Nanobody substitutions against a Lysinibacillus peptidylprolyl isomerase

The target was a protein from Lysinibacillus annotated as a peptidylprolyl isomerase.

Target sequence: MKKLLFFMFFTVFLFTACHSSTLSITEIEVVPDKVQKAMDEKSTLQLLNVVDQDVSYIVFRSKGTVTVDLETQNNTITIKLDVTNEQDNAIKQHVYKLTLEPHHDTIDIQINGKSTSIDLVTGI

Its site combined strands and loops, with hydrophobic side chains lying among acidic ones. The binder was a nanobody of 124 residues.

Starting sequence: QVQLQESGGGLVQAGGSLRLSCAASGRTRSIKIMGWFRQAPGKEREFVAAVRLRSGSTYYADSVKGRFTISRDNAKNTVFLQMNSLKPEDTAVYYCAGTVFGIRLDNERHWAYWGKGTQVTVSS

Numbering runs sequentially along each chain and follows no antibody scheme. At the start, the binder's CDR1 met target V51, D52, D54 and the loop from E101 to D105, which CDR2 also reached. CDR3 contacted target residues including L47, N49, L100, I107 and V121. All structures and binding effects described here were predicted by computation, and none was measured experimentally. Each step altered the parent sequence, meaning the best design up to that point.

Step 1. Y113E replaced a CDR3 tyrosine that lay against target V51 and G123 and hydrogen-bonded to the backbone of N49. Computed binding went down. The glutamate only grazed V51 and G123 and lacked the hydrogen bond, suggesting that a flexible, charged side chain was a poor substitute for a ring on this nonpolar patch.

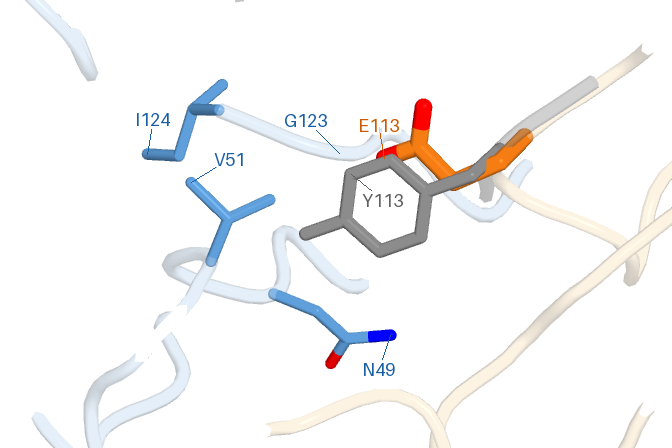
Y113E with target N49, V51, G123 and I124, showing the old side chain in gray, the new one in orange and target residues in blue. These views use one predicted model apiece and draw its polar contacts as dashes; the text follows the consensus of the predictions, so the two can differ.

Step 2. T99I changed a CDR3 threonine that had only marginal contact with target N49 and V121. A large predicted loss followed. The variant could not be placed reliably on the target, so contacts offered no explanation, although the larger side chain may have lacked room.

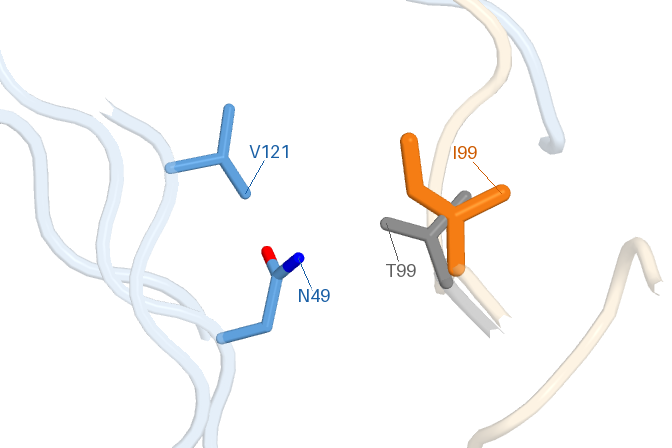
T99I beside target N49 and V121.

Step 3. V100K put lysine in place of a CDR3 valine resting on target N49. The modelled interaction became much weaker. No dependable binding arrangement emerged, and one possible reason was the cost of shielding a charged group from water within the interface.

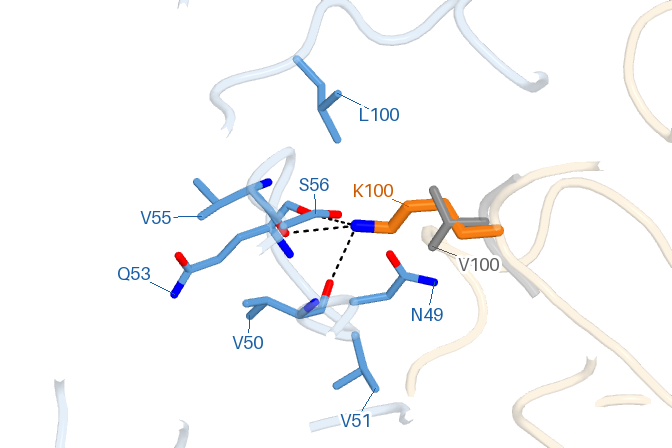
V100K with nearby target residues, including N49, V51, S56 and L100.

Step 4. F101L altered the CDR3 phenylalanine that sat among target L47, I77, L100 and H104 through I107. The variant far outperformed the parent sequence in silico and took its place. Leucine retained contact with target L47, L100, D105 and I107 while giving up the rest. The shorter set of contacts did not explain the gain, but a smaller hydrophobic group may have settled more easily into the pocket in this background.

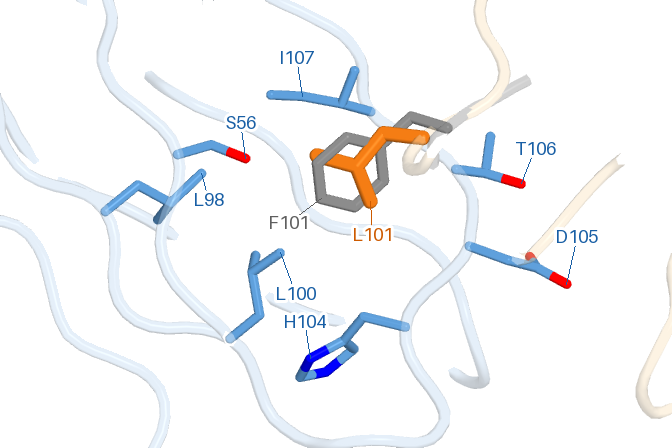
F101L among target L98, L100 and H104 through I107.

Step 5. G102A added a methyl group to a CDR3 glycine whose backbone hydrogen-bonded to those of target D105 and I107. Computed binding was essentially unchanged, and glycine stayed. Alanine preserved the pairing, probably because those bonds needed no side chain. Elsewhere, binder R29 gained a salt bridge to target D52 and binder I33 met target D105, while binder R52 lost its hydrogen bond to the D105 backbone.

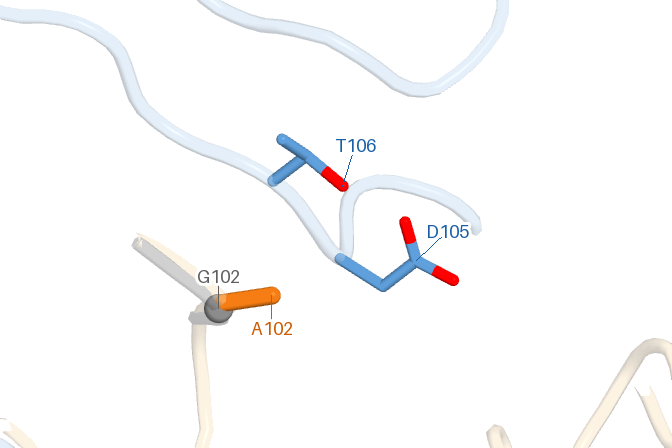
G102A next to target D105 and T106.

Step 6. R109S shortened a CDR3 arginine that hydrogen-bonded to the backbone of target D119 and paired its own backbone with that of V121. The result was a predicted loss. Serine maintained the V121 pairing but not the bond to D119, which suggested that arginine's reach had been useful.

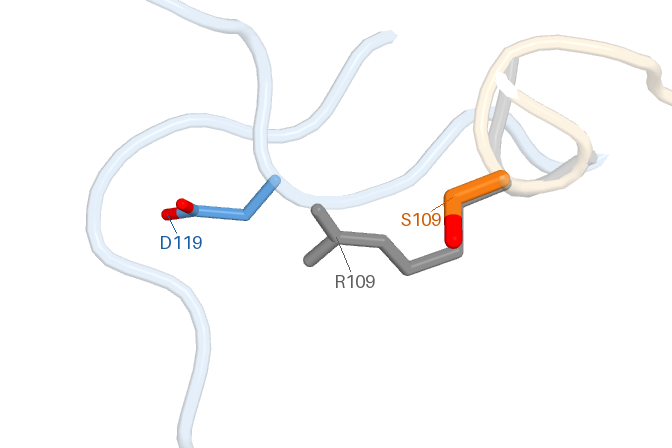
R109S near target D119.

Step 7. T99V exchanged a hydroxyl for a methyl group on the CDR3 threonine, which in the current parent sequence hydrogen-bonded to target N49. Computed binding went up, and V99 was carried forward with L101. Valine merely brushed target N49 and V121, but binder Y113 now lay against N49. Read alongside T99I, this suggested that the position accepted a nonpolar side chain provided it stayed close to threonine in size.

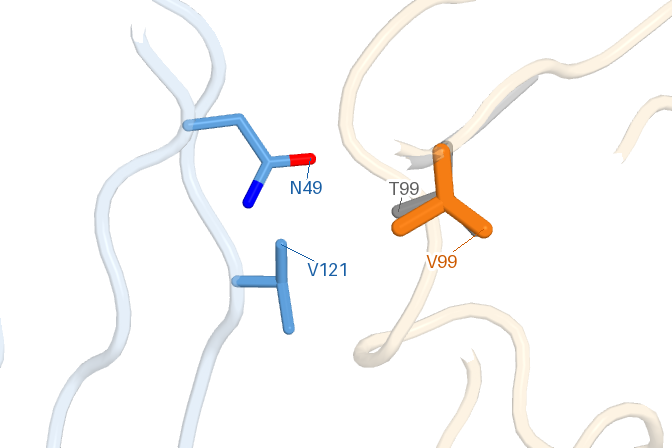
T99V with target N49 and V121.

Step 8. G102A was tested on the parent sequence containing V99, where glycine still paired with the backbones of target D105 and I107. The modelled interaction held steady, and the substitution was not adopted. The pairing survived and binder I33 again gained contact with target D105, apparently to little effect.

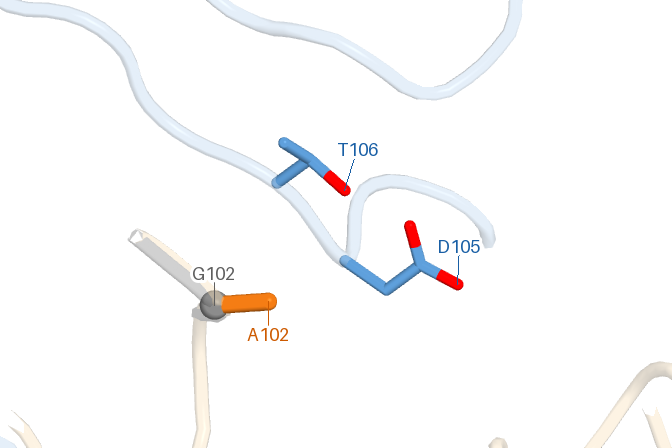
G102A alongside target D105 and T106.

Step 9. S30D/V100Y changed two loops together. The CDR1 serine had touched target V51 and bonded to the Q53 backbone, while the CDR3 valine had met target N49 through packing and a backbone hydrogen bond. The pair underperformed badly in silico. Binder D30 stayed on V51 but brought its negative charge close to target D52. Binder Y100 still touched N49 and bonded to target D54, but lost the backbone bond. Binder V2, R27 and K32 also lost packing against target V51, D52 and P102, respectively. Charge repulsion and added bulk were both plausible causes and could not be separated.

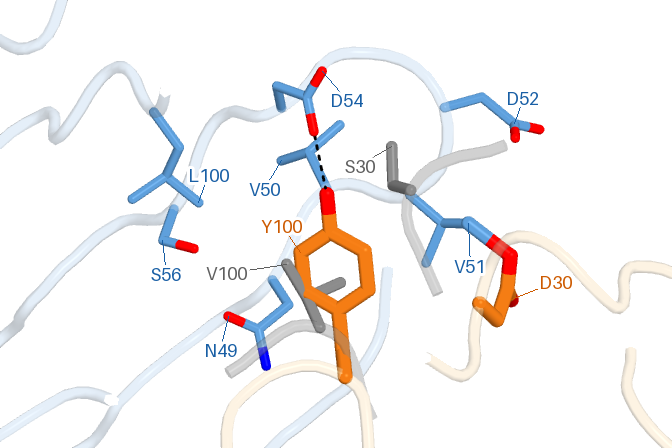
S30D/V100Y with target residues including N49, V51, D52 and D54.

Step 10. H110V removed a CDR3 histidine that hydrogen-bonded to the backbone of target I118 and leaned on V121. Computed binding dropped sharply. The complex was too uncertain for new contacts to be read, but valine's side chain cannot form hydrogen bonds, so an anchor may have been lost.

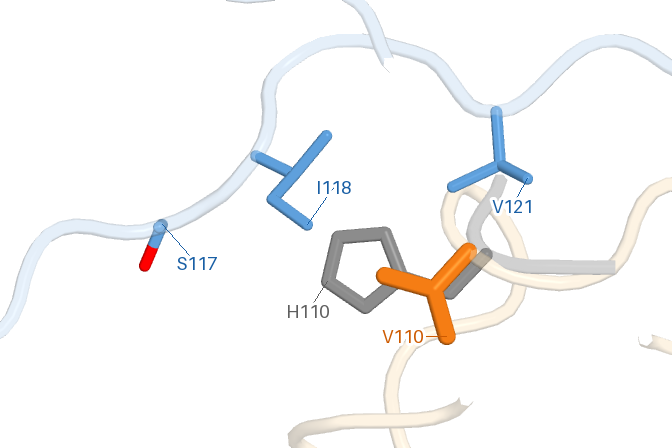
H110V near target S117, I118 and V121.

Step 11. I33V/G102A trimmed a CDR1 isoleucine that scarcely reached target D105 and replaced the glycine paired with target D105 and I107. There was no clear predicted gain or loss, so the parent sequence stood. Binder V33 remained peripheral, A102 kept the backbone bonds, and L101 picked up target T106. The substitutions seemed too conservative to alter the interface much.

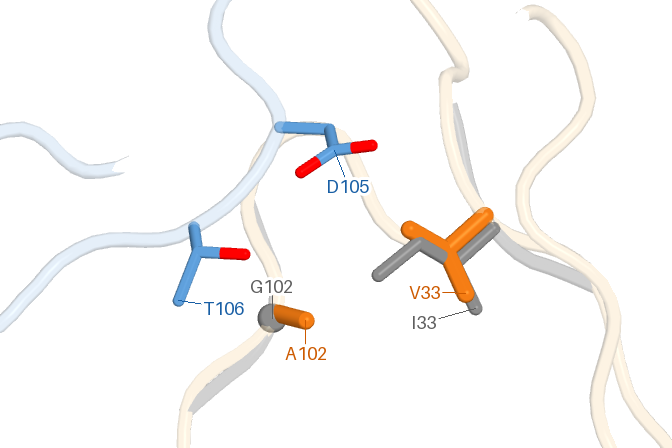
I33V/G102A with target D105 and T106.

Step 12. L101N introduced an amide where the CDR3 leucine nestled against target L100, D105 and I107. This brought a large predicted loss. The variant had no trustworthy placement on the target. Because asparagine is close to leucine in size, its polarity in a largely hydrophobic pocket was the likely problem.

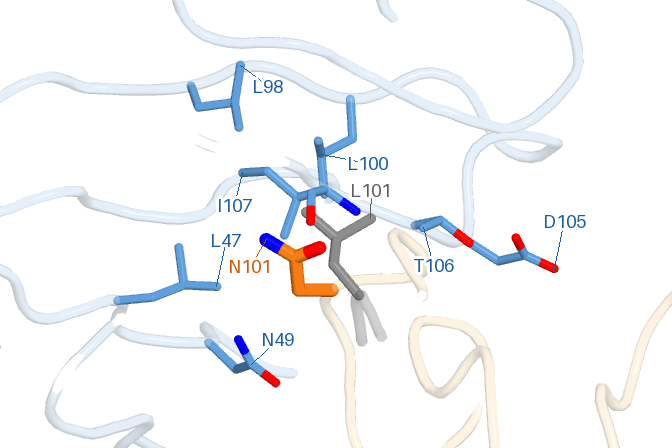
L101N overlaid on the parent sequence's pose, with target residues including L47, L100, D105 and I107.

Step 13. E108P replaced a CDR3 glutamate that made no lasting contact with the target. Computed binding stayed about level, and glutamate was retained. Proline made no lasting contact either, so the loop appeared to tolerate both the lost charge and a more restricted backbone here.

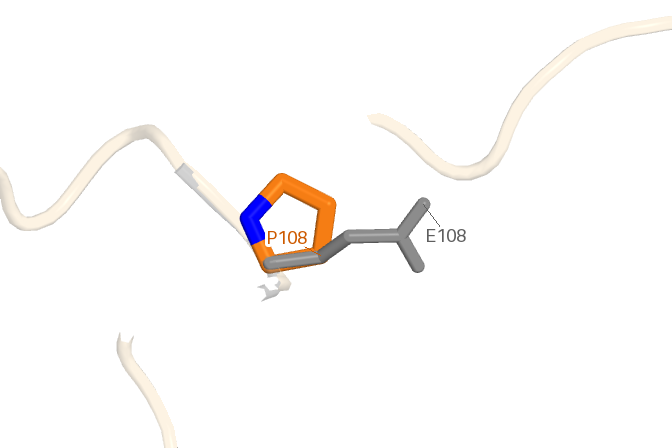
E108P in the binder, with no target residue near enough to be drawn.

Step 14. S30L/L101F replaced the CDR1 serine that contacted target V51 and the Q53 backbone, and restored phenylalanine where leucine touched target L100, D105 and I107. The modelled interaction grew stronger, and this variant became the parent sequence. Binder L30 lay against target D54, L100, E101 and P102, while binder F101 reached target I77, L98, L100 and H104 through I107. Binder R27 gained a salt bridge to target D54, binder V100 met target L100, and binder Y113 bonded to the backbone of target V51, which binder V2 no longer touched. Hydrophobic packing around target L100 may have helped. Neither substitution could be credited alone, especially as leucine had been favored at position 101 in step 4.

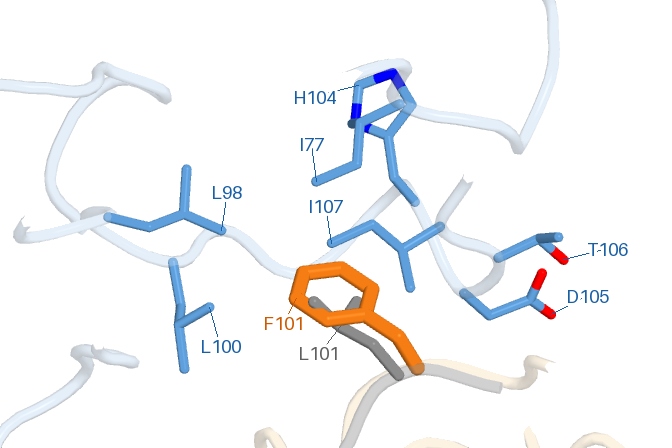
L101F among target I77, L98, L100 and H104 through I107.

Step 15. F101Y added a hydroxyl to the ring surrounded by target I77, L98, L100 and H104 through I107. The variant roughly matched the parent sequence in silico, and phenylalanine stayed. Tyrosine kept all those contacts except L98, while binder K32 lost its packing on target H104. Unlike asparagine, tyrosine presumably retained enough nonpolar surface for the pocket.

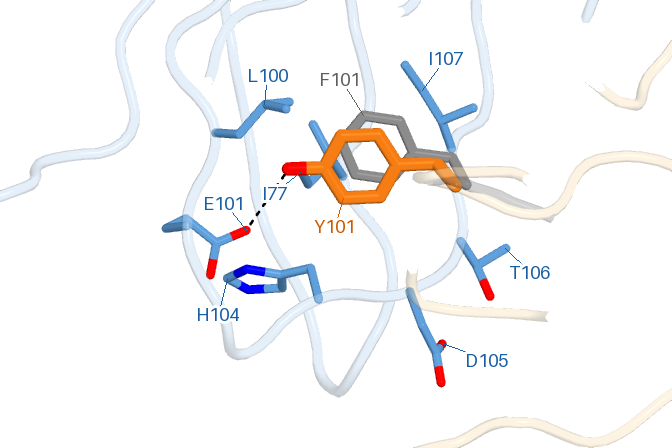
F101Y with target residues including I77, L100, H104 and I107.

Step 16. L30N/G102A changed the CDR1 leucine lying on target D54, L100, E101 and P102, together with the glycine paired to target D105 and I107. Computed binding fell. Binder N30 touched target V51 and L100 and hydrogen-bonded to D54, but no longer covered E101 or P102, while binder A102 kept the backbone pairing. Binder V2 and I33 gained contacts with target V51 and D105, respectively, and binder R52 lost its bond to the D105 backbone. Since G102A had been neutral earlier, lost leucine packing was the likelier cause, though L30N was never tested alone.

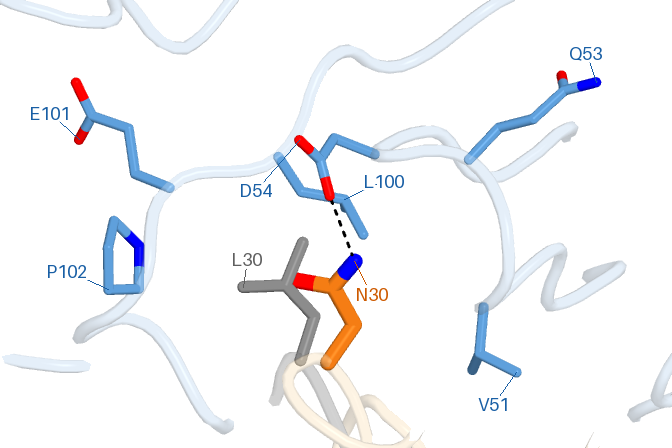
L30N with target V51, Q53, D54, L100, E101 and P102.

The best design overall came from step 14, and its predicted binding was far stronger than that of the start, with a confidently modelled interface. It differed from the start only by S30L/T99V, because position 101 had returned to phenylalanine.

Final sequence: QVQLQESGGGLVQAGGSLRLSCAASGRTRLIKIMGWFRQAPGKEREFVAAVRLRSGSTYYADSVKGRFTISRDNAKNTVFLQMNSLKPEDTAVYYCAGVVFGIRLDNERHWAYWGKGTQVTVSS

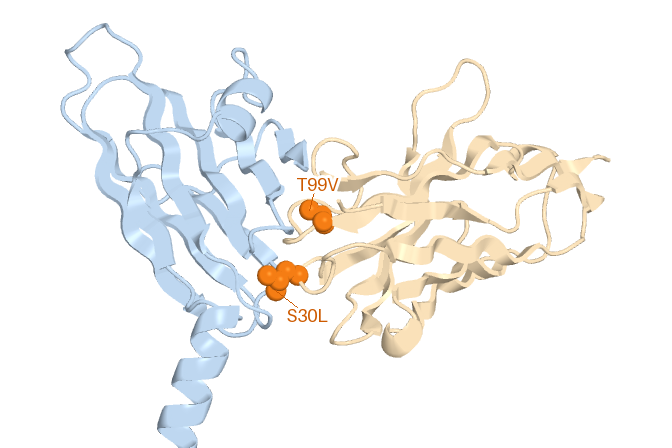
The whole final complex, with the target in pale blue, the binder in pale orange and the side chains that differ from the start as orange spheres.

Against this target, the predictions favored a CDR3 that combined hydrophobic packing with hydrogen bonds to the target's backbone. Binder position 101 called for a largely nonpolar side chain, with leucine preferred in the starting background and phenylalanine and tyrosine comparable alongside L30. Valine was the best residue tried at binder positions 99 and 100. The long arginine at 109, the histidine at 110 and the tyrosine at 113 were each worth keeping, while either glycine or alanine at 102 supported pairing with target D105 and I107. Outside CDR3, the favored design placed leucine at position 30 against the loop around target L100, and set binder R27, R29, K32 and R52 against the acidic loops, although those basic residues were never varied.

The predictions disfavored isoleucine at binder position 99, lysine at 100, asparagine at 101, serine at 109, valine at 110 and glutamate at 113. Aspartate or asparagine at 30 and tyrosine at 100 also warranted caution, with less certainty because each appeared only in a double substitution.